# Antibody Fv variants against an Aequorivita STAS/SEC14 domain-containing protein

Target, the STAS/SEC14 domain-containing protein from Aequorivita: MIQLPLKLIELEFVKIEFYEHYMISTFIEGMILNNEDVYEIQQLAAGFYQDKPFGYISNRVNDYSRNLSPKSYNIQLPTMFAFAIVYKTDTSLRVANFEKFFIKAPFKTFQSLSEAKEWMRELSG

Starting Fv, numbered sequentially along each chain: VH: QVQLVQSGAEVKKPGSSVKVSCKASGGTFSIVWYHWVRQAPGQGLEWIGRIFPEFDVTNYNQKFKGRATITADKSTSTAYMELSSLRSEDTAVYYCARDEPPRSRYLAYWGQGTLVTVSS VL: QIQLTQSPSSLSASVGDRVTITCSASSSVNFIYWYQQKPGKAPKAWIYYTDKLASGVPSRFSGSGSGTDYTLTISSLQPEDFATYYCQQRDGPSFTFGGGTKVEIK

Co-folded model of the target and the binder:
């Protein structure tokens, strides 16, 4: 069954889909993602979900560079119940496995967005 | 090119309400945060809350929750802040401000301010 | 709520002086934002993400800090720098400001 998002935002550098219990971010090909970008997406999530629990899916279907420091991993939203990464390349998987050590929520990687969505639905009941 | 133009000064009695408007021009209205900040005479800045018009999502300073209502009208590119049960302590200049998207998120654009005077 | 304490609340300095203003948070924050305000005017964004200068801000201004302790520094004070400076945080549910630091001509 295909669910449509409650809200869809397409910004110059990222597409964001908000579902009732989880969100999906997809960054554009070739961008450089920095600490401030991660911080602002987390703040947008906090504004949308407020005190409702939500899951986060990073849909890494495009290649992009990351200029991240440990500071970007210190930002955790208290209501985020799960963090998923959808990867397409071996390099993206290696980066995701490194990032796992800094994320305090339940964490999983997937090769497909469908699998990540199913996991989020299972966790939200 | 972004401009925020606020409604004019108001004089109010205690117990009444005020609604201040903020008309935006020169940019995208709905996919940015609009903030309300006030400043009492001789005092510092106090954040009231914000709205993301595309989602109609609001966040409030807990101090004002229950008294402040922030809304937006996408068809007129106008944000509003209504403050109810006014007291003399609410006498202040009320500013609207807008984040600069994308990738430079700070209160980059400010309205001229609206003086609200609450006198008995 | 995360409270911000600015120090000093006011200072007097001469043109050419090095001026440092501090902003201390009651709990750790990711970034501090600074605003300059002159009497009768709306605030202007000055420094964002702790250390990045807003458009048009002279290079004599700098910001630094991490965790709970942040500073704004003016390396050589100029006549147009006399104003009140406010810090702000955006990590808590309320985006609180510091109490302000008024910089006056000596």
């Amino acid at each position: 069954m295909i669910q449509l998002p409650l809200k869809l935002i397409e910004l110059e550098f990222v597409k964001i889909e908000f579902y009732e219990h989880y969100m999906i971010s997809t960054f554009i090909e070739g961008m450089i993602l920095n600490n401030e970008d991660v911080y602002e997406i987390q703040q947008l999530a906090a504004g949308f979900y407020q005190d409702k629990p939500f899951g986060y899916i990073s849909n890494r279907v495009n290649d992009y560079s990351r200029n991240l420091s440990p500071k970007s991993y210190n930002i955790q939203l208290p209501t985020m119940f799960a963090f998923a990464i959808v990867y397409k390349t071996d390099t993206s998987l290696r980066v995701a496995n490194f990032e796992k050590f800094f994320i305090k929520a339940p964490f999983k990687t997937f090769q497909s967005l469908s699998e990540a969505k199913e996991w989020m639905r299972e966790l939200s009941g | 090119q972004v401009q925020l133009v606020q409604s004019g000064a108001e004089v109010k009695k205690p117990g009444s309400s005020v609604k201040v408007s903020c008309k935006a021009s020169g940019g995208t209205f709905s996919i940015v945060w609009y903030h309300w900040v006030r400043q009492a005479p001789g005092q510092g800045l106090e954040w009231i809350g914000r709205i993301f018009p595309e989602f109609d999502v609001t966040n409030y300073n807990q101090k004002f929750k229950g008294r402040a209502t922030i809304t937006a009208d996408k068809s007129t590119s106008t944000a509003y802040m209504e403050l109810s049960s006014l007291r003399s302590e609410d006498t202040a200049v009320y500013y609207c401000a807008r984040d600069e998207p994308p990738r430079s998120r700070y209160l980059a654009y400010w309205g001229q301010g609206t003086l609200v005077t609450v006198s008995s | 709520q995360i409270q911000l304490t600015q120090s000093p609340s006011s200072l007097s300095a001469s043109v050419g002086d090095r001026v440092t203003i501090t902003c201390s948070a009651s709990s750790s924050v990711n970034f501090i934002y600074w605003y300059q305000q002159k009497p009768g005017k709306a605030p202007k964004a000055w420094i964002y993400y702790t250390d990045k200068l807003a458009s048009g801000v002279p290079s004599r201004f700098s910001g630094s800090g991490s965790g709970t302790d942040y500073t704004l520094t003016i390396s050589s004070l100029q006549p147009e720098d006399f104003a009140t400076y406010y810090c702000q945080q955006r990590d808590g549910p309320s985006f609180t400001f510091g109490g302000g630091t008024k910089v006056e001509i000596k």

All structures and effects here were predicted by computer and scored at the interface, not measured.

## CDR-L1, CDR-H2 and CDR-H1

The first variant made L:F31D in the starting design, the initial template (H: and L: mark the binder's heavy and light chains; target residues have no prefix). L:F31 had only grazed E36. The variant was inferior by the score and could not be placed reliably. Aspartate may have been repelled by the acidic helix bearing E36, D37 and E40.

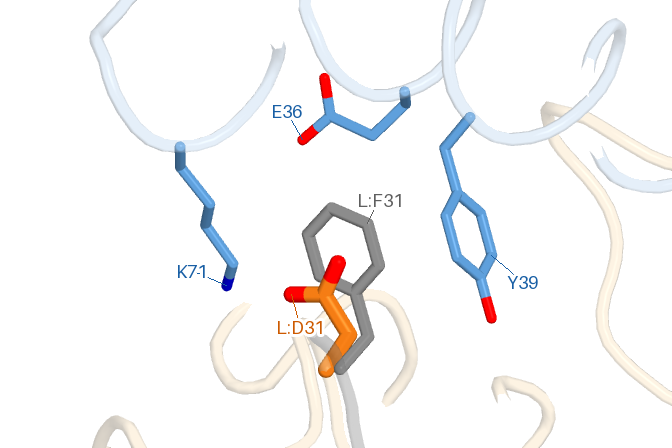
L:F31D laid onto the template's pose near E36, Y39 and K71, with the old side chain gray, the new one orange and target residues blue. Each close-up shows one of several predicted models, with close polar atoms joined by dashes; only those that persist from model to model count as bonds in the text.

H:V57E + L:Y33D replaced a valine resting on G47 and a tyrosine without a consistent contact. The modelled interface deteriorated, and no dependable pose emerged. Two more carboxylates probably suited this acidic surface poorly, though their effects could not be separated.

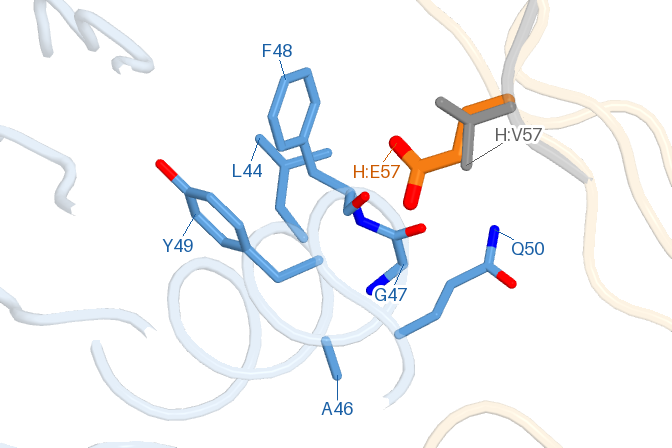
H:V57E on the template's pose, with L44, A46, G47, F48, Y49 and Q50.

H:I31G removed a side chain that brushed I9 and L11. The predicted effect was neutral, and the template was kept. Glycine made no lasting contact, while L:N30 gained a hydrogen bond to the N35 backbone. The isoleucine apparently contributed little in this setting.

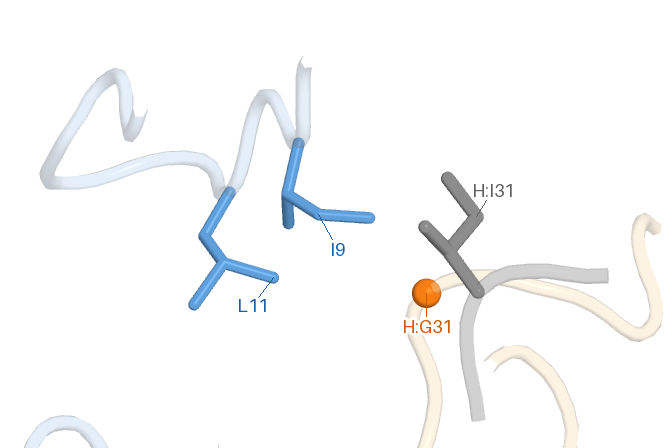
H:I31G beside I9 and L11.

## CDR-H3 and CDR-H2

H:P102A exchanged a proline that lay against F13. The modelled interface improved, and this variant became the template. Alanine only skimmed E12, so its contacts did not explain the gain; losing the proline ring may have let the loop settle differently.

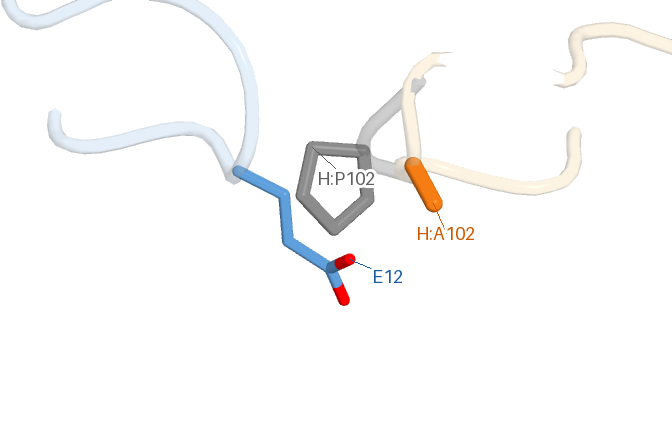
H:P102A near E12, with the old binder laid onto the new pose.

In H:E54Y + H:A102H, the glutamate had packed against K7 and I9 and formed a salt bridge with K7, while the alanine had skimmed E12. The predicted effect was strongly negative. The pose was uncertain; loss of the charge pair, crowding near E12, or both could have been responsible.

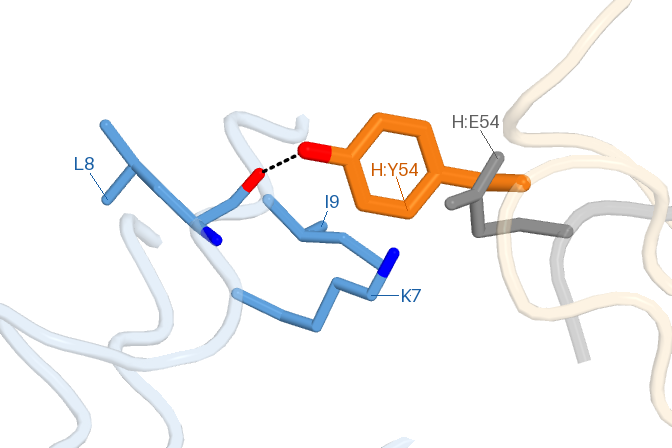
H:E54Y with K7, L8 and I9.

H:F52Q + H:A102N changed the same alanine and a phenylalanine seated on L44. By the score this variant was far inferior, and it had no reliable placement. Glutamine would likely cover leucine poorly, but the asparagine may have shared the blame.

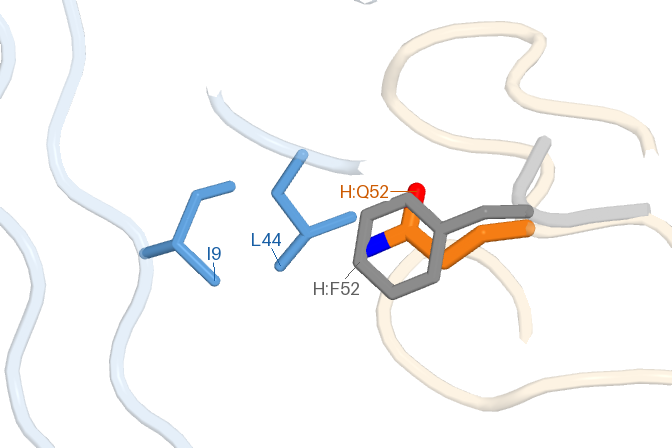
H:F52Q on the template's pose, near I9 and L44.

H:F52L + H:R105T replaced that ring along with an arginine that packed against F13 and E36 and formed salt bridges with E36, D37 and E40. The modelled interface deteriorated sharply, leaving no trustworthy pose. Threonine cannot offset the acidic cluster, a plausible cause, although the smaller leucine may also have cost packing.

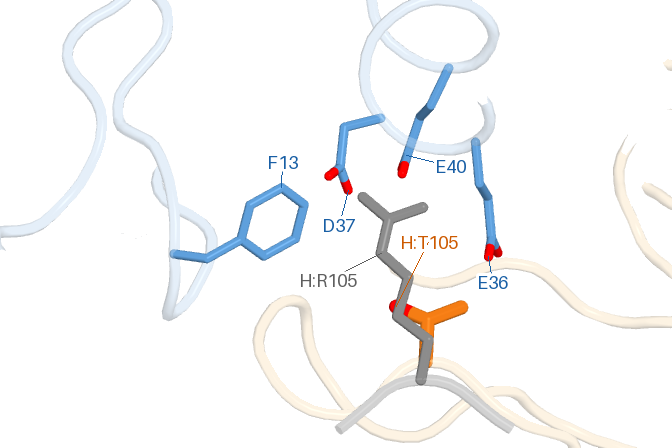
H:R105T on the template's pose, with F13, E36, D37 and E40.

H:R103H altered an arginine that lay against F13 and M31, hydrogen-bonded to the I32 backbone and paired with D37. The predicted effect was large and negative. No pose was convincing, presumably because the shorter, mostly neutral histidine could not supply those interactions.

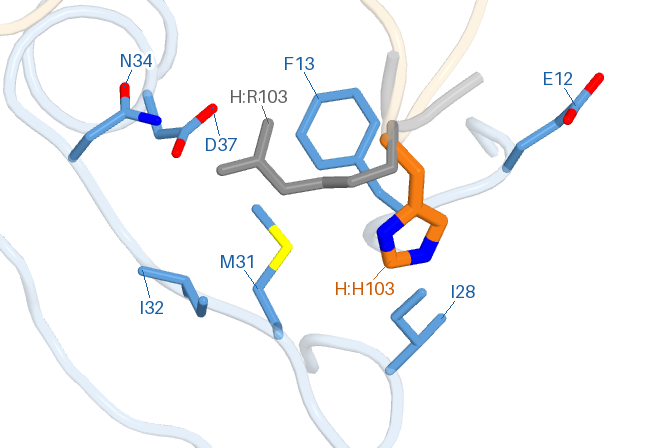
H:R103H on the template's pose, among E12, F13, I28, M31, I32, N34 and D37.

H:E54L + L:Y33F replaced the glutamate on K7 and I9 and a tyrosine that, in this template, hydrogen-bonded to E36. The pair proved far inferior by the score, with an unresolved pose. Each mutation removed a polar partner for a charged target residue, and either loss could have mattered.

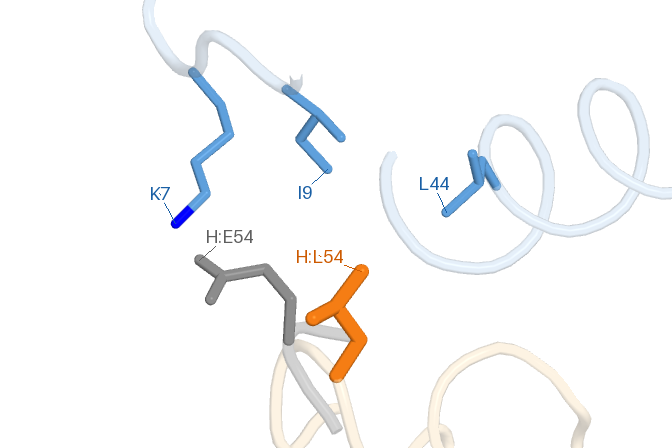
H:E54L with K7, I9 and L44.

H:R103S put a small polar residue in place of the arginine spanning F13, M31, I32 and D37. The modelled interface deteriorated severely, and the binder could not be positioned with confidence. Together with the histidine result, this suggested a need for both reach and positive charge.

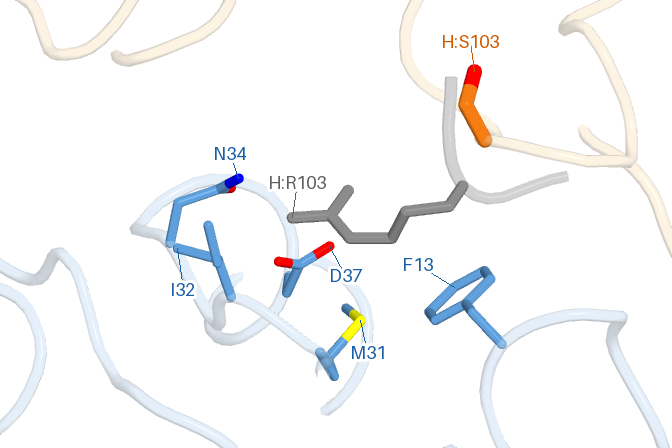
H:R103S on the template's pose, near F13, M31, I32, N34 and D37.

## The contacts at E12 and N34, and the periphery

In H:A102T + L:F31N, the alanine had lightly touched E12 and the phenylalanine had rested on N34. The predicted effect was strongly positive, and both mutations entered the template. H:T102 packed against E12, L:N31 hydrogen-bonded to N34, and L:N30 gained packing on N34. Threonine may have filled a small gap, while asparagine offered polarity without the charge of the earlier aspartate. Neither was tested alone.

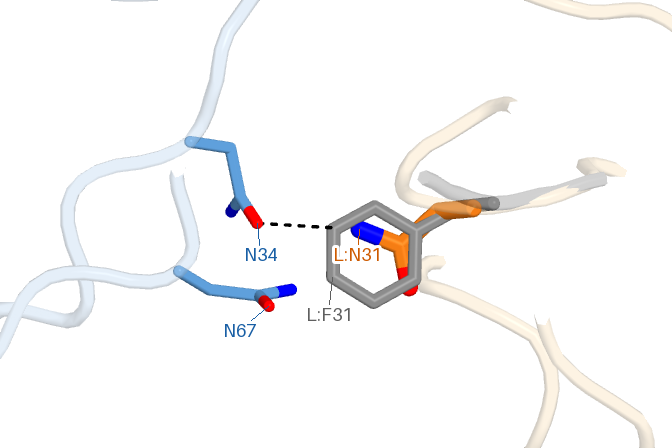
L:F31N with N34 and N67.

H:Y34W + L:S94L changed two residues with no persistent target contact. Superior by the score, this variant became the template. The new side chains made no regular contact either, but H:R103 gained packing on I28 and a hydrogen bond to the G30 backbone. L:P93 gained packing on Q43, while L:R90 lost its packing on E36. The benefit was probably indirect, perhaps through loop support, and could not be assigned to either mutation.

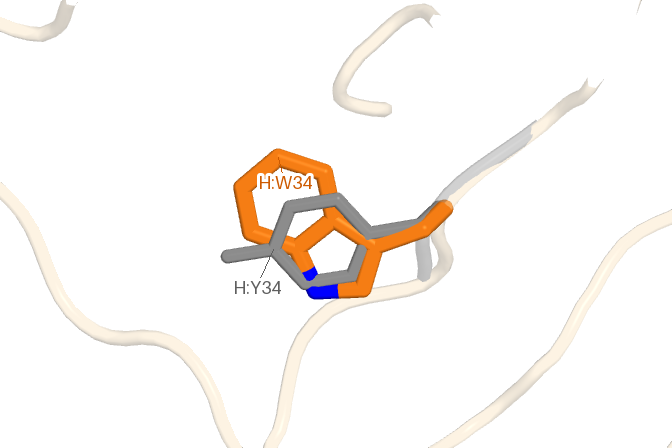
H:Y34W, with no target residue close enough to draw.

## CDR-H2 at the hydrophobic patch

H:F55H + L:R90N replaced a ring nestled among K7, I9, F18, L44, G47 and F48, and an arginine salt-bridged to E36. The modelled interface deteriorated greatly, and no reliable pose remained. A polar ring in a greasy patch and a lost charge pair were both plausible causes.

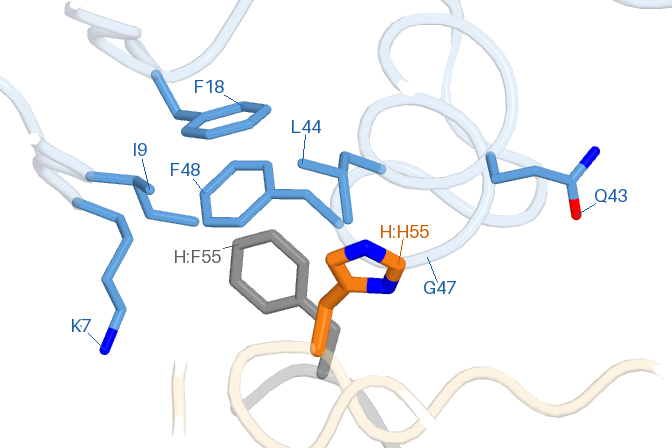
H:F55H on the template's pose, among K7, I9, F18, Q43, L44, G47 and F48.

H:F55Y added only a hydroxyl to the same ring. The result was far inferior by the score. Tyrosine kept I9, F18, G47 and F48 but lost K7 and L44, and H:I31 no longer packed against L11. The patch seemingly lacked room or a polar partner for the hydroxyl.

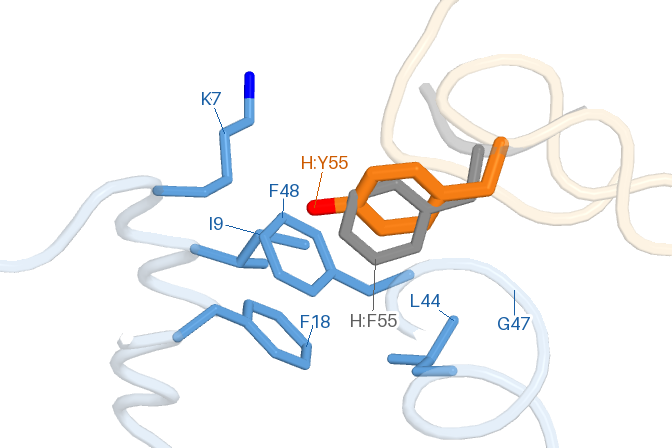
H:F55Y with K7, I9, F18, L44, G47 and F48.

## CDR-L3, CDR-H3 and CDR-L2

H:T102Y + L:D91N changed the threonine on E12 and an aspartate that packed against N35, hydrogen-bonded to it and formed a salt bridge with K71. A strongly negative predicted effect followed. H:Y102 packed against E12 and hydrogen-bonded to it through its own backbone, whereas L:N91 merely grazed Y39. H:R103 traded its contacts with E12, I28 and G30 for F13 and I32, and H:R50 gained a salt bridge with E40. The bulky tyrosine may have shifted CDR-H3, compounding the loss at K71.

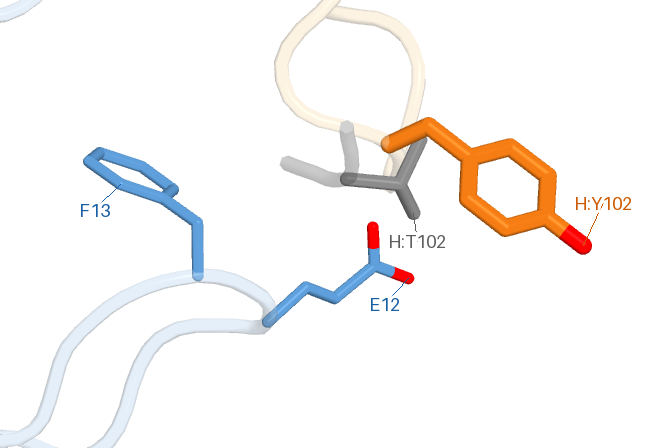
H:T102Y beside E12 and F13.

L:D91N alone neutralized the aspartate that engaged N35 and K71. The modelled interface deteriorated, though less than with the pair. Asparagine retained the N35 contacts, but K71 lost both the salt bridge and its hydrogen bond with the L:S28 backbone. This pointed to a role for the charge, and suggested that H:T102Y had added its own penalty.

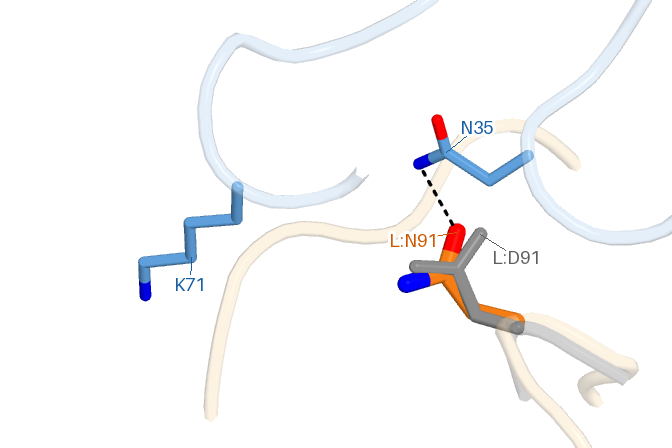
L:D91N with N35 and K71.

L:D51N neutralized a CDR-L2 aspartate that had no stable target contact. The score was essentially unchanged, and the template stayed. Asparagine likewise found no partner, consistent with a position outside the interface, although H:R103 lost its hydrogen bond to the G30 backbone.

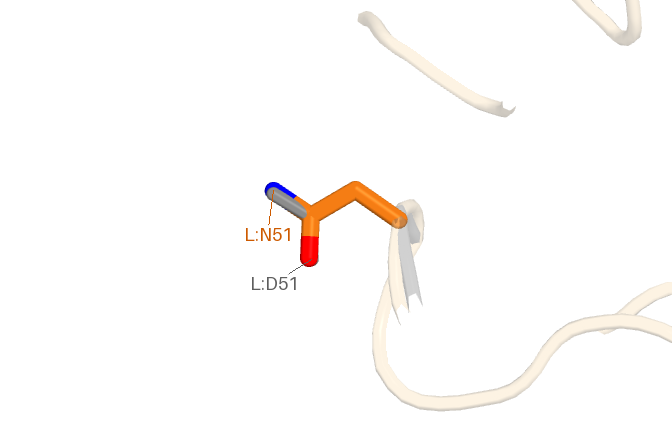
L:D51N, with no target residue near enough to show.

## The whole interface

The best design carried H:Y34W + H:P102T + L:F31N + L:S94L. It was far superior to the start by the score, and its interface was predicted with confidence.

Final sequence: VH: QVQLVQSGAEVKKPGSSVKVSCKASGGTFSIVWWHWVRQAPGQGLEWIGRIFPEFDVTNYNQKFKGRATITADKSTSTAYMELSSLRSEDTAVYYCARDEPTRSRYLAYWGQGTLVTVSS VL: QIQLTQSPSSLSASVGDRVTITCSASSSVNNIYWYQQKPGKAPKAWIYYTDKLASGVPSRFSGSGSGTDYTLTISSLQPEDFATYYCQQRDGPLFTFGGGTKVEIK

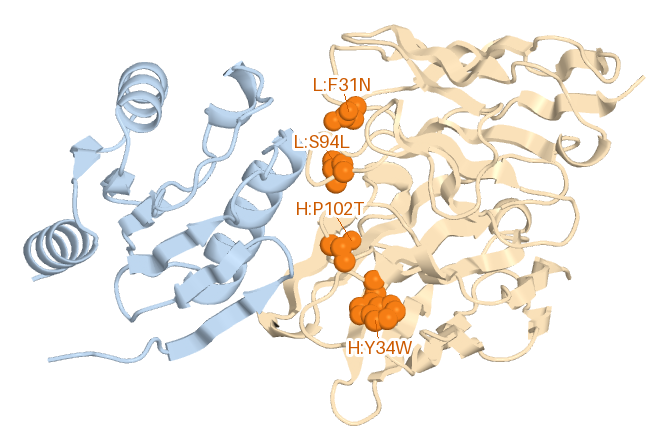
The final complex, with the target pale blue, the binder pale orange and side chains that differ from the start as orange spheres.

The predictions favored a hydrophobic anchor combined with matched charges. Phenylalanine suited H:55, in the patch around I9, F18 and F48, with H:F52 beside it on L44. Arginine suited H:103, reaching the loop at I28 and G30, and aspartate suited L:91, opposite K71. H:R105 and L:R90 met the acidic helix, L:Y33 hydrogen-bonded to E36, and H:E54 paired with K7, although these residues and H:F52 were only ever changed alongside another.

The better-scoring designs also had a small residue, alanine or threonine, at H:102. The best combined threonine there with a neutral amide at L:31 facing N34 and larger nonpolar residues at H:34 and L:94. The models argued against adding carboxylates near the acidic helix, shortening the interface arginines, removing the charges opposite K7 and K71, placing a bulky ring at H:102, or putting even one hydroxyl on H:F55.